# An antibody Fv against a DUF2316 protein

The target is a DUF2316 family protein from Gleimia hominis, or possibly one domain of it. Its binding site brings together the N-terminus, several helices and the neighboring loops.

Target sequence: MSINAKQCDATAHELQNLCNKLTVSPAWIATKLGYANEQYLHEVLAIAPSVNPAEVWRVRDFLCAVAAKEGVRVPAFSVLKSSMRSTAKMWFGNWEVPAVD

Starting Fv: VH: QVQLQQSGAELMKPGASVKISCKATGYTFTGYLIEWVKQRPGHGLEWIGEIDPEDGETHYNEKFKGKATFTADKSSNTAYMQLSSLTSEDSAVYYCARMLFMFTYKIDYWGQGTSVTVSS VL: DIKMTQSPSSMYASLGERVTITCKASQDIKYWLNWFQQKPGKSPKTLIYRAIVLKDGVPSRFSGSGSGQDYSLTISSLEYEDMGIYYCLQVYDYPYTFGSGTKLEIK

Folding the sequences together gives this model.
């Protein structure tokens, strides 16, 4: 498995684990992000081929904001590090994170 | 403008070594992987390997292990490939290419190619 | 090593015709595939990445499809500028391997 495939798998695992620690439902998360259904949220969390990587970052930042509000510790992301956000915006374009409330 | 500028054509004798340079401009050099590709007439494209300029980590196609050696110089934003013990089988056009390493695994820019000719 | 079986090796097609080029991998490569176009004397140009995603600036008549072991590049309506050699590349597992290429000519 290539380095990028391994990093993709690790990132999907980290995001799903964070999502599982939150008290909010996947349905609520999908609604707040403006997704049509939970299936699309699961595709973003899995970093599916058709997903714009900017959406992966958007979900990451939203889940971190929810975690902060719930007092849940966020993982040390192996790829989606805060130090990489500016670079990712240059690569994939800007994204807007909705308010948690 | 993103650009990968490769060194010029090389005419080499069998048994010699050659070092091909790939100078990156217009982007953050350590933010992308560099791929090396061989193209011989009638043989298509062949992946030689890759280097991560950030930490120098490399992956080689086993076929080219011992033949090709990659290095990267962060201070000059330049990747290098050295080919050793040249034979006529090494006569080809060699490309460097940039790979975006986050989720896409997309080669998005290619160098212009470096022709290496090994005389018999 | 993952073998990429690309077909056809060459083809002729008419302007406006729908063209399909295929690559079959010797194992599941889970969408980790690029498509390239190369014109004579030029460097390859990336058309498609992750098997199905059109690179910015590539005409919308190009599309990628497939999953598992079977992948295709389609040109919906052939234009004169589409002549060249097309390659697939799997980037799922080391060593990365290209298909043998498809030479596309207009008759």
């Amino acid at each position: 498995m290539s380095i990028n495939a391994k990093q993709c798998d690790a990132t999907a695992h980290e995001l799903q684990n964070l999502c599982n620690k939150l008290t909010v439902s996947p349905a609520w998360i999908a609604t707040k992000l403006g997704y049509a259904n939970e299936q699309y949220l699961h595709e973003v969390l899995a970093i599916a081929p058709s997903v714009n990587p900017a959406e992966v970052w958007r979900v990451r930042d939203f889940l971190c904001a929810v975690a902060a509000k719930e007092g849940v510790r966020v993982p040390a992301f192996s790829v989606l590090k805060s130090s990489m956000r500016s670079t990712a915006k240059m690569w994939f374009g800007n994204w807007e994170v909705p308010a948690v409330d | 403008q993103v650009q990968l500028q490769q060194s010029g054509a090389e005419l080499m004798k069998p048994g010699a070594s050659v070092k091909i340079s790939c100078k990156a401009t217009g982007y953050t050099f350590t933010g992308y992987l560099i791929e090396w590709v061989k193209q011989r007439p009638g043989h298509g494209l062949e992946w030689i390997g890759e280097i991560d300029p950030e930490d120098g980590e490399t992956h080689y196609n086993e076929k080219f292990k011992g033949k090709a050696t990659f290095t990267a110089d962060k201070s000059s934003n330049t990747a290098y490939m050295q080919l050793s013990s040249l034979t006529s089988e090494d006569s080809a056009v060699y490309y460097c290419a940039r790979m975006l390493f986050m989720f896409t695994y997309k080669i998005d820019y290619w160098g212009q190619g470096t022709s290496v000719t090994v005389s018999s | 090593d993952i073998k990429m079986t690309q077909s056809p090796s060459s083809m002729y097609a008419s302007l406006g015709e729908r063209v399909t080029i295929t690559c079959k991998a010797s194992q599941d490569i889970k969408y980790w595939l690029n498509w390239f176009q190369q014109k004579p004397g030029k460097s390859p140009k990336t058309l498609i990445y992750r098997a199905i995603v059109l690179k910015d600036g590539v005409p919308s008549r190009f599309s990628g499809s497939g999953s598992g072991q079977d992948y295709s590049l389609t040109i919906s309506s052939l234009e004169y500028e589409d002549m060249g050699i097309y390659y697939c590349l799997q980037v799922y597992d080391y060593p990365y391997t290209f298909g043998s290429g498809t030479k596309l000519e207009i008759k």

Every structure and outcome here comes from prediction, so effects on binding are informed guesses rather than measurements.

Residues marked HC or LC belong to the antibody's heavy or light chain, and unmarked residues belong to the target. Numbering runs sequentially along each chain instead of following an antibody scheme.

At the start, CDR-H3 reaches into a largely hydrophobic surface that includes W57, V79, W91 and F92. CDR-L1 and CDR-L2 lie against the loop around P49, while CDR-L3 meets the N-terminus. Each mutant is built on, and compared with, the best design so far, called the incumbent.

## CDR-H3 and the W91 patch

The first mutant, HC M102W in CDR-H3, ranks worse than the starting design. The methionine touches W57, V79, M84, W91 and F92, and tryptophan keeps these partners while adding I3. However, the antibody settles differently, and neighboring HC F103 loses T11 and V79. A rigid indole may fit less easily here than a flexible methionine.

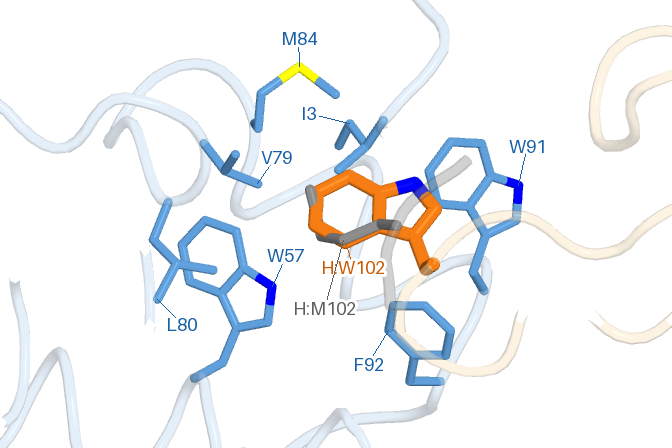
HC M102W is shown with I3, W57, V79, M84, W91 and F92, with the old side chain gray, the new one orange and target residues blue. Throughout, dashed lines are the polar contacts of just the one model drawn; a bond that most other predictions lack is treated as absent in the text.

HC F101P with HC Y105F, both in CDR-H3, scores above the starting design and becomes the incumbent. Proline retains the contact with W91. At HC 105, tyrosine touches S2 and N4, whereas phenylalanine lies along I3, N4, A5 and C8. The binding position moves, and HC D55 gains a hydrogen bond to the M1 backbone. Proline may stiffen the loop, but the two mutations' contributions cannot be separated.

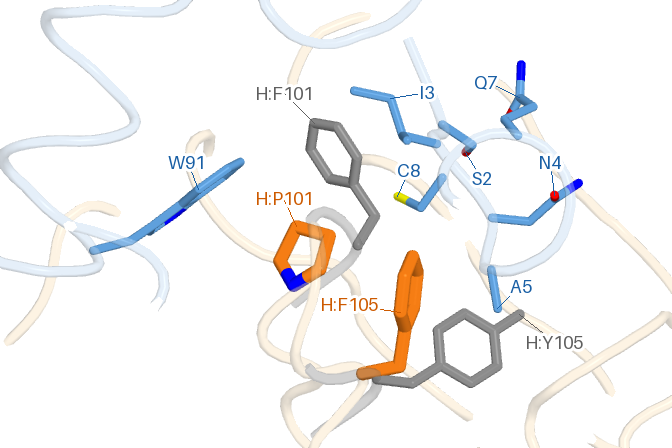
HC Y105F and HC F101P appear with S2, I3, N4, A5, C8 and W91.

Pairing HC G31S in CDR-H1 with LC V53F in CDR-L2 makes the modelled interaction much weaker. Serine preserves the glycine's backbone hydrogen bond to W91. Phenylalanine rests on P49 and S50, where valine only grazes P49. Meanwhile LC I52 loses P49 and HC T28 loses M90. Crowding at the P49 loop is possible, though the contacts do not clearly explain so large a drop.

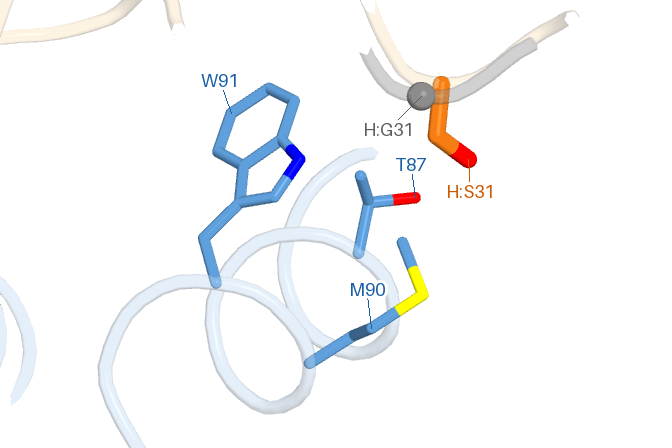
HC G31S is drawn beside T87, M90 and W91.

HC M102W, now on the incumbent carrying HC P101 and HC F105, ranks far worse. Tryptophan has the same partners as methionine, but HC L100 loses F92, HC T28 loses M90, and HC D55 gives up its bond to M1. In both backgrounds, the larger side chain seems to be accommodated at its neighbors' expense.

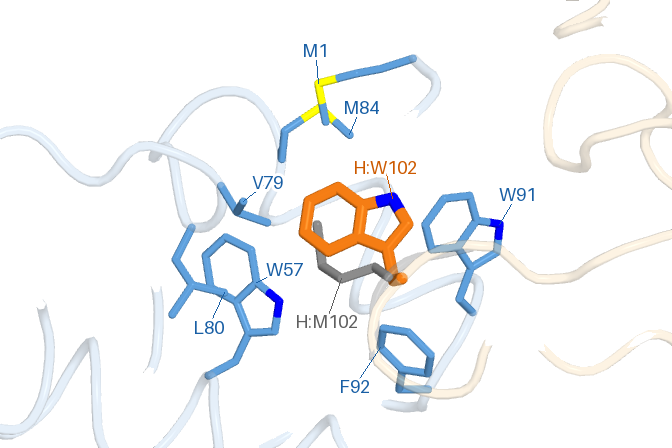
HC M102W is shown among W57, V79, M84, W91 and F92.

HC L100F in CDR-H3 together with LC Y96W in CDR-L3 is predicted to destabilize the complex greatly. Leucine sits against W91 and F92, but phenylalanine only brushes them, so more aromatic surface does not guarantee better packing. Neither residue at LC 96 touches the target consistently, although a larger one could disturb adjacent loops.

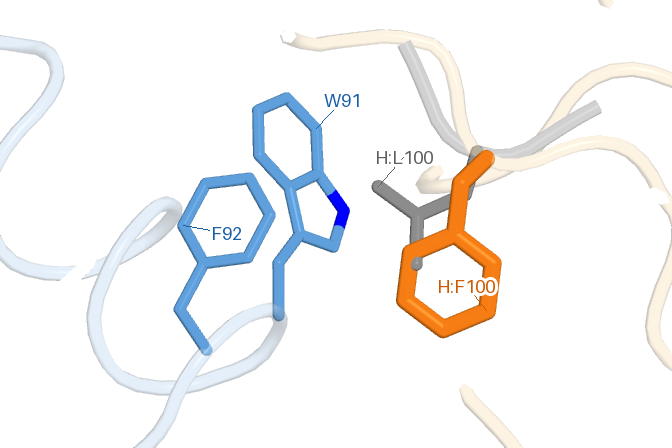
HC L100F appears next to W91 and F92.

## The P49 loop and the edges of the site

On its own, LC R50I in CDR-L2 scores far below the incumbent. Arginine lies against P49 and donates a hydrogen bond to the I47 backbone. Isoleucine keeps the P49 contact but cannot make that bond, and LC I52 also slips off P49. A long side chain with a polar tip probably suits this loop, which offers both a proline ring and backbone carbonyls.

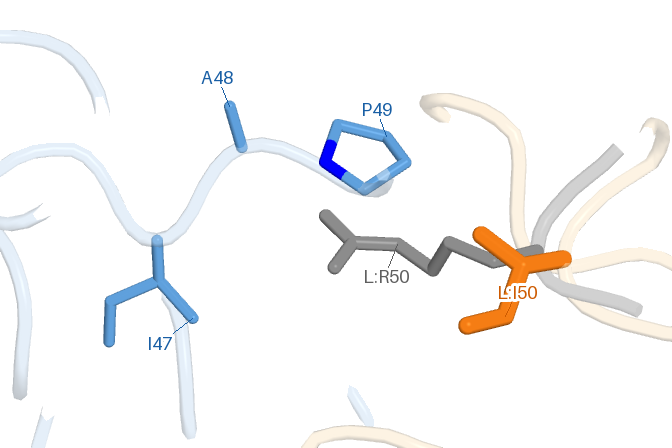
LC R50I is drawn with I47, A48 and P49.

The combination of HC P101I, HC M102E and LC R50F ranks far worse. The prediction cannot place this mutant reliably, so its contacts are unknown. The original residues meet W91, the hydrophobic surface around W57, and the P49 loop, respectively. Putting glutamate's charge among nonpolar side chains is plausibly costly, but any of the mutations could contribute.

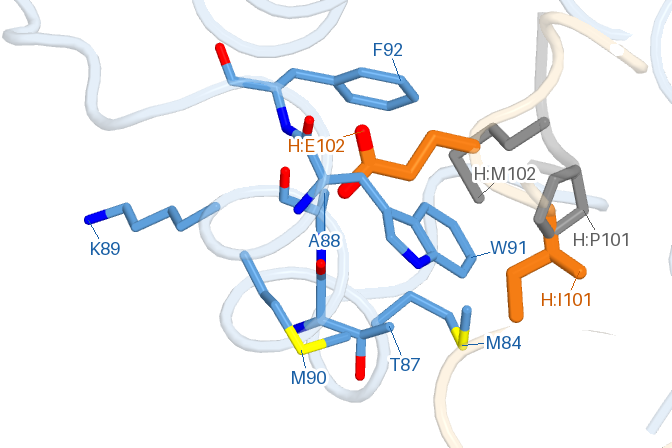
HC M102E and HC P101I are overlaid on the earlier design's pose, near M84, M90, W91 and F92.

With HC D55V in CDR-H2 and LC R50M, the modelled interaction gets far weaker. Again, no trustworthy binding arrangement emerges. In the incumbent, these side chains hydrogen-bond to the backbones of M1 and I47, respectively, and neither nonpolar replacement can stand in for that chemistry.

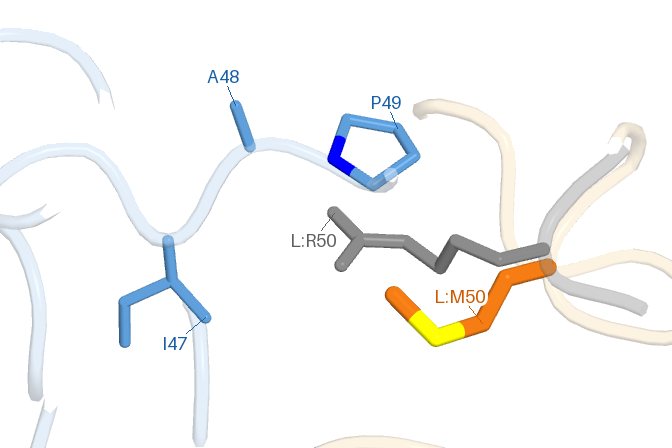
LC R50M is shown by I47, A48 and P49.

HC Y32K in CDR-H1 is predicted to destabilize the complex. Tyrosine leans on W91, whereas lysine finds no lasting partner. HC L100 also loses W91 and F92, which suggests that the ring helps hold this whole patch together.

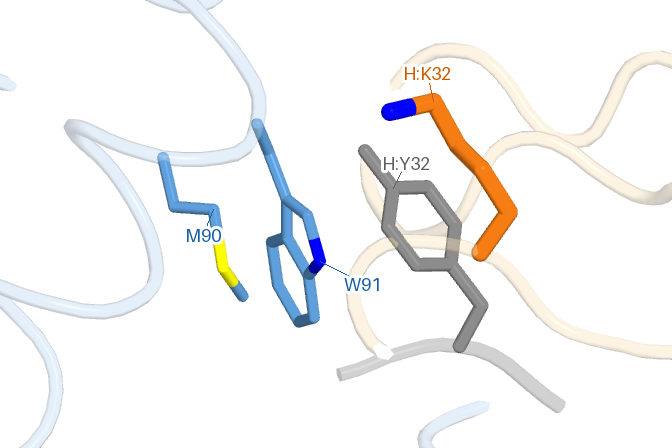
HC Y32K appears with M90 and W91.

The CDR-L2 double mutant LC R50S with LC I52S scores far below the incumbent. Serine at LC 50 still touches P49 but lacks arginine's bond to I47, and serine at LC 52 drops the isoleucine's contact with P49. Although serine is polar, it is probably too short to cover this loop.

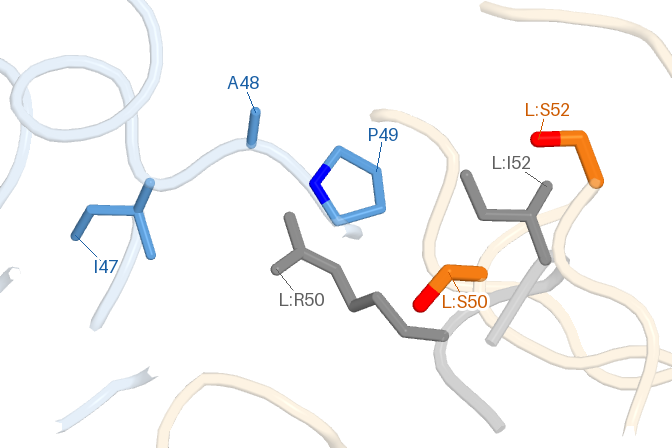
LC R50S and LC I52S are drawn near I47, A48 and P49.

LC R50D, combined with LC V91L and LC D93S in CDR-L3, ranks far worse. Its placement is too uncertain to interpret. Chemically, aspartate reverses the charge beside the I47 backbone, leucine enlarges a residue that only skims A5, and serine removes the salt bridge between LC D93 and K6. Which matters most is unresolved.

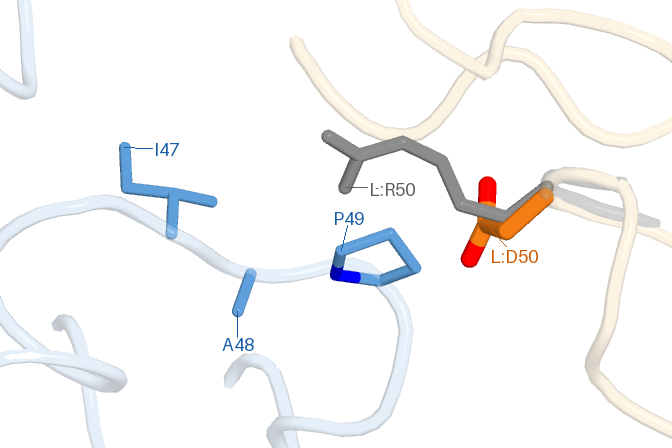
LC R50D is superimposed on the earlier design's pose, beside I47, A48 and P49.

## The N-terminus and the loops around it

HC G31L in CDR-H1, LC Y31D in CDR-L1 and LC Y92R in CDR-L3 together make the modelled interaction stronger, and all are carried forward. Leucine trades the glycine's backbone bond to W91 for contact with T87 and M90. Aspartate, like the tyrosine before it, touches P49.

At LC 92, tyrosine contacts K6 and hydrogen-bonds to D9, while arginine lies against M1 and bonds to S2 through its backbone. LC V91 and LC D93 gain hydrogen bonds to S2 and M1, respectively, as HC D52 and HC D55 release M1. The N-terminus thus passes toward the light chain, though no single mutation can be credited with the gain.

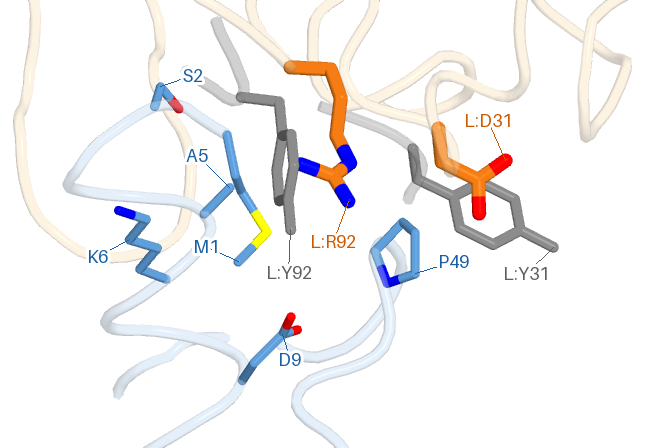
LC Y92R and LC Y31D are shown with M1, S2, K6, D9 and P49.

LC V53L with LC D93Q scores far below this new incumbent. Leucine makes only glancing contact with P49 and S50, where valine sits against P49. Glutamine bonds to K6, abandoning the aspartate's hold on M1. LC V91 and LC R92 also lose hydrogen bonds to S2, so a loosened grip on the N-terminus may be part of the cost.

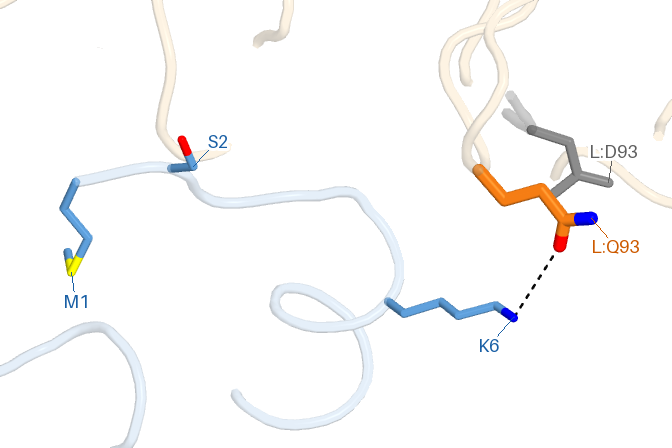
LC D93Q appears with M1, S2 and K6.

HC F105G in CDR-H3 is predicted to stabilize the complex and gives the next incumbent. Phenylalanine contacts N4 and A5, while glycine hardly reaches N4. Elsewhere, HC Y32 gains a hydrogen bond to W91, HC T104 meets F92, and LC W32 meets N4. There are losses too: HC F103 leaves P53 and V56, and LC D93 loses its bond to M1. Removing the ring may give the surrounding loops room to settle, so a residue that touches the target is not necessarily helping.

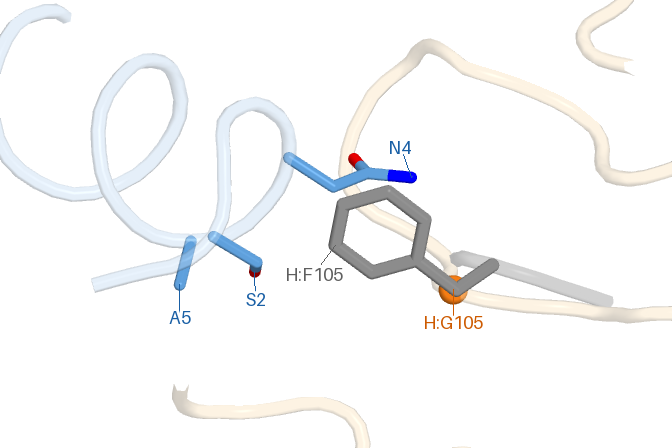
HC F105G is drawn beside S2, N4 and A5.

## The aromatic contacts of the heavy chain

The modelled interaction gets much weaker with HC Y32F, HC L100W and LC R50Y, and the prediction settles on no dependable complex. Phenylalanine lacks the hydroxyl available for bonding to W91, and tryptophan adds bulk where leucine meets W91 and F92. LC R50 touches P49 in this incumbent without the I47 bond, so losing that bond cannot be the explanation here.

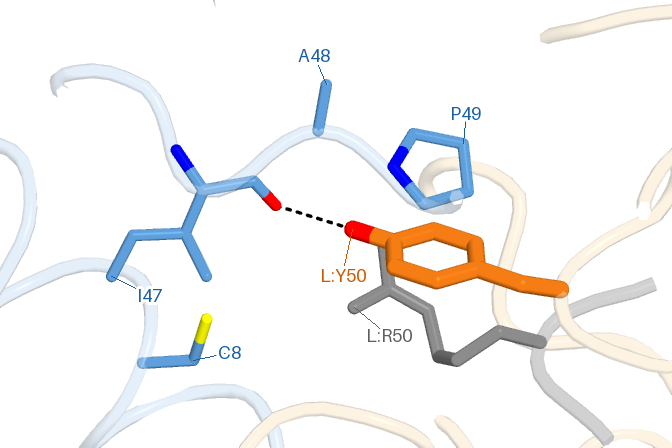
LC R50Y is shown with C8, I47, A48 and P49.

HC F103Y in CDR-H3 ranks worse than the incumbent. Tyrosine keeps the backbone hydrogen bond to N4 and the contacts with C8, I47, V79 and L80, while exchanging T11 for P53. Its hydroxyl gains no hydrogen bond, and shedding water to enter this mostly nonpolar pocket probably carries a cost.

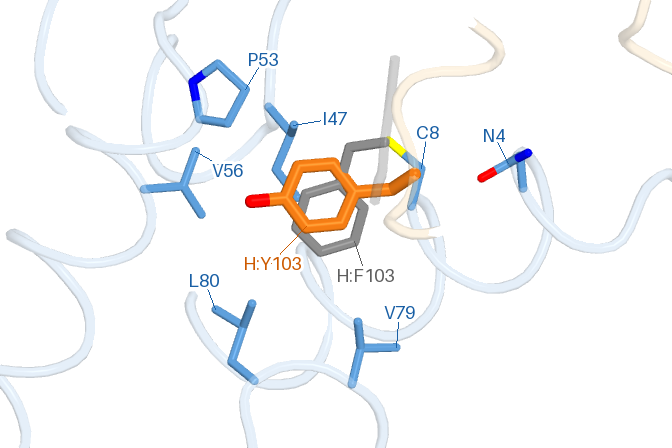
HC F103Y appears among N4, C8, I47, P53, V79 and L80.

HC L33F in CDR-H1 with HC T104L in CDR-H3 scores below the incumbent. Phenylalanine reaches I3, where the original leucine has no regular partner. Leucine at HC 104 keeps threonine's contact with F92 and adds P53. These added contacts do not account for the decline.

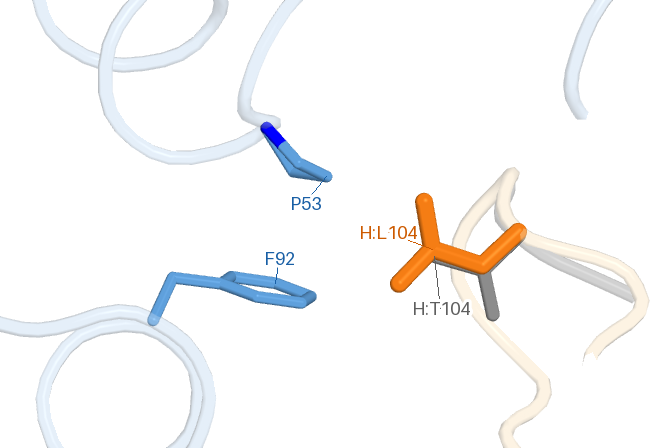
HC T104L is drawn with P53 and F92.

## What the target wants

The best design overall is the incumbent produced by HC F105G. It ranks far better than the start and has a confidently predicted interface. Its net mutations are HC G31L, HC F101P, HC Y105G, LC Y31D and LC Y92R.

Final Fv: VH: QVQLQQSGAELMKPGASVKISCKATGYTFTLYLIEWVKQRPGHGLEWIGEIDPEDGETHYNEKFKGKATFTADKSSNTAYMQLSSLTSEDSAVYYCARMLPMFTGKIDYWGQGTSVTVSS VL: DIKMTQSPSSMYASLGERVTITCKASQDIKDWLNWFQQKPGKSPKTLIYRAIVLKDGVPSRFSGSGSGQDYSLTISSLEYEDMGIYYCLQVRDYPYTFGSGTKLEIK

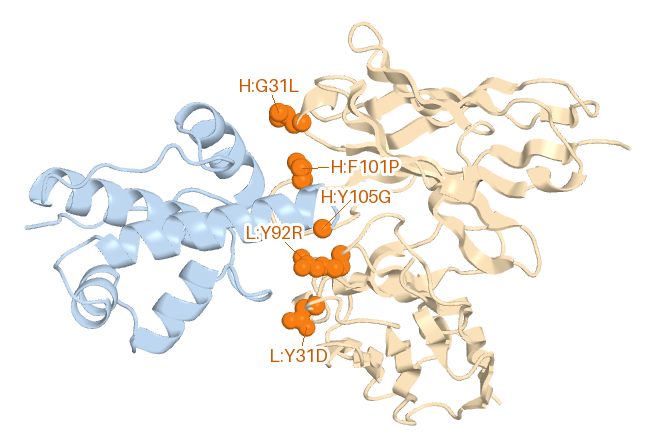
The whole final complex is shown with the target pale blue, the antibody pale orange and side chains that differ from the start as orange spheres.

The predictions favor a closely fitted hydrophobic CDR-H3. HC 102 suits flexible methionine against W57, V79, M84, W91 and F92. HC 103 suits phenylalanine, without a hydroxyl, against C8, T11, I47, V79 and L80. At HC 105, glycine is preferred to phenylalanine. Around W91, tyrosine at HC 32 offers both a ring and a hydrogen bond, supported by HC L100 and HC P101, with HC L31 on nearby T87.

At the P49 loop, the predictions favor arginine at LC 50, with LC I52 alongside. Every mutant replacing that arginine ranks far worse, although only isoleucine is tested alone. At the N-terminus, the best design uses backbone hydrogen bonds from LC V91 and LC R92 to S2, a salt bridge from LC R92 to D9, and LC W32 against N4, A5 and C8.

The clearest changes to avoid are tryptophan at HC 102, tyrosine at HC 103, lysine at HC 32 and isoleucine at LC 50. Larger residues at HC 100 or LC 53, and charge at HC 102, are also suspect, though seen only in combinations. Across this site, the predictions favor side chains that leave their neighbors well seated over those that simply add bulk.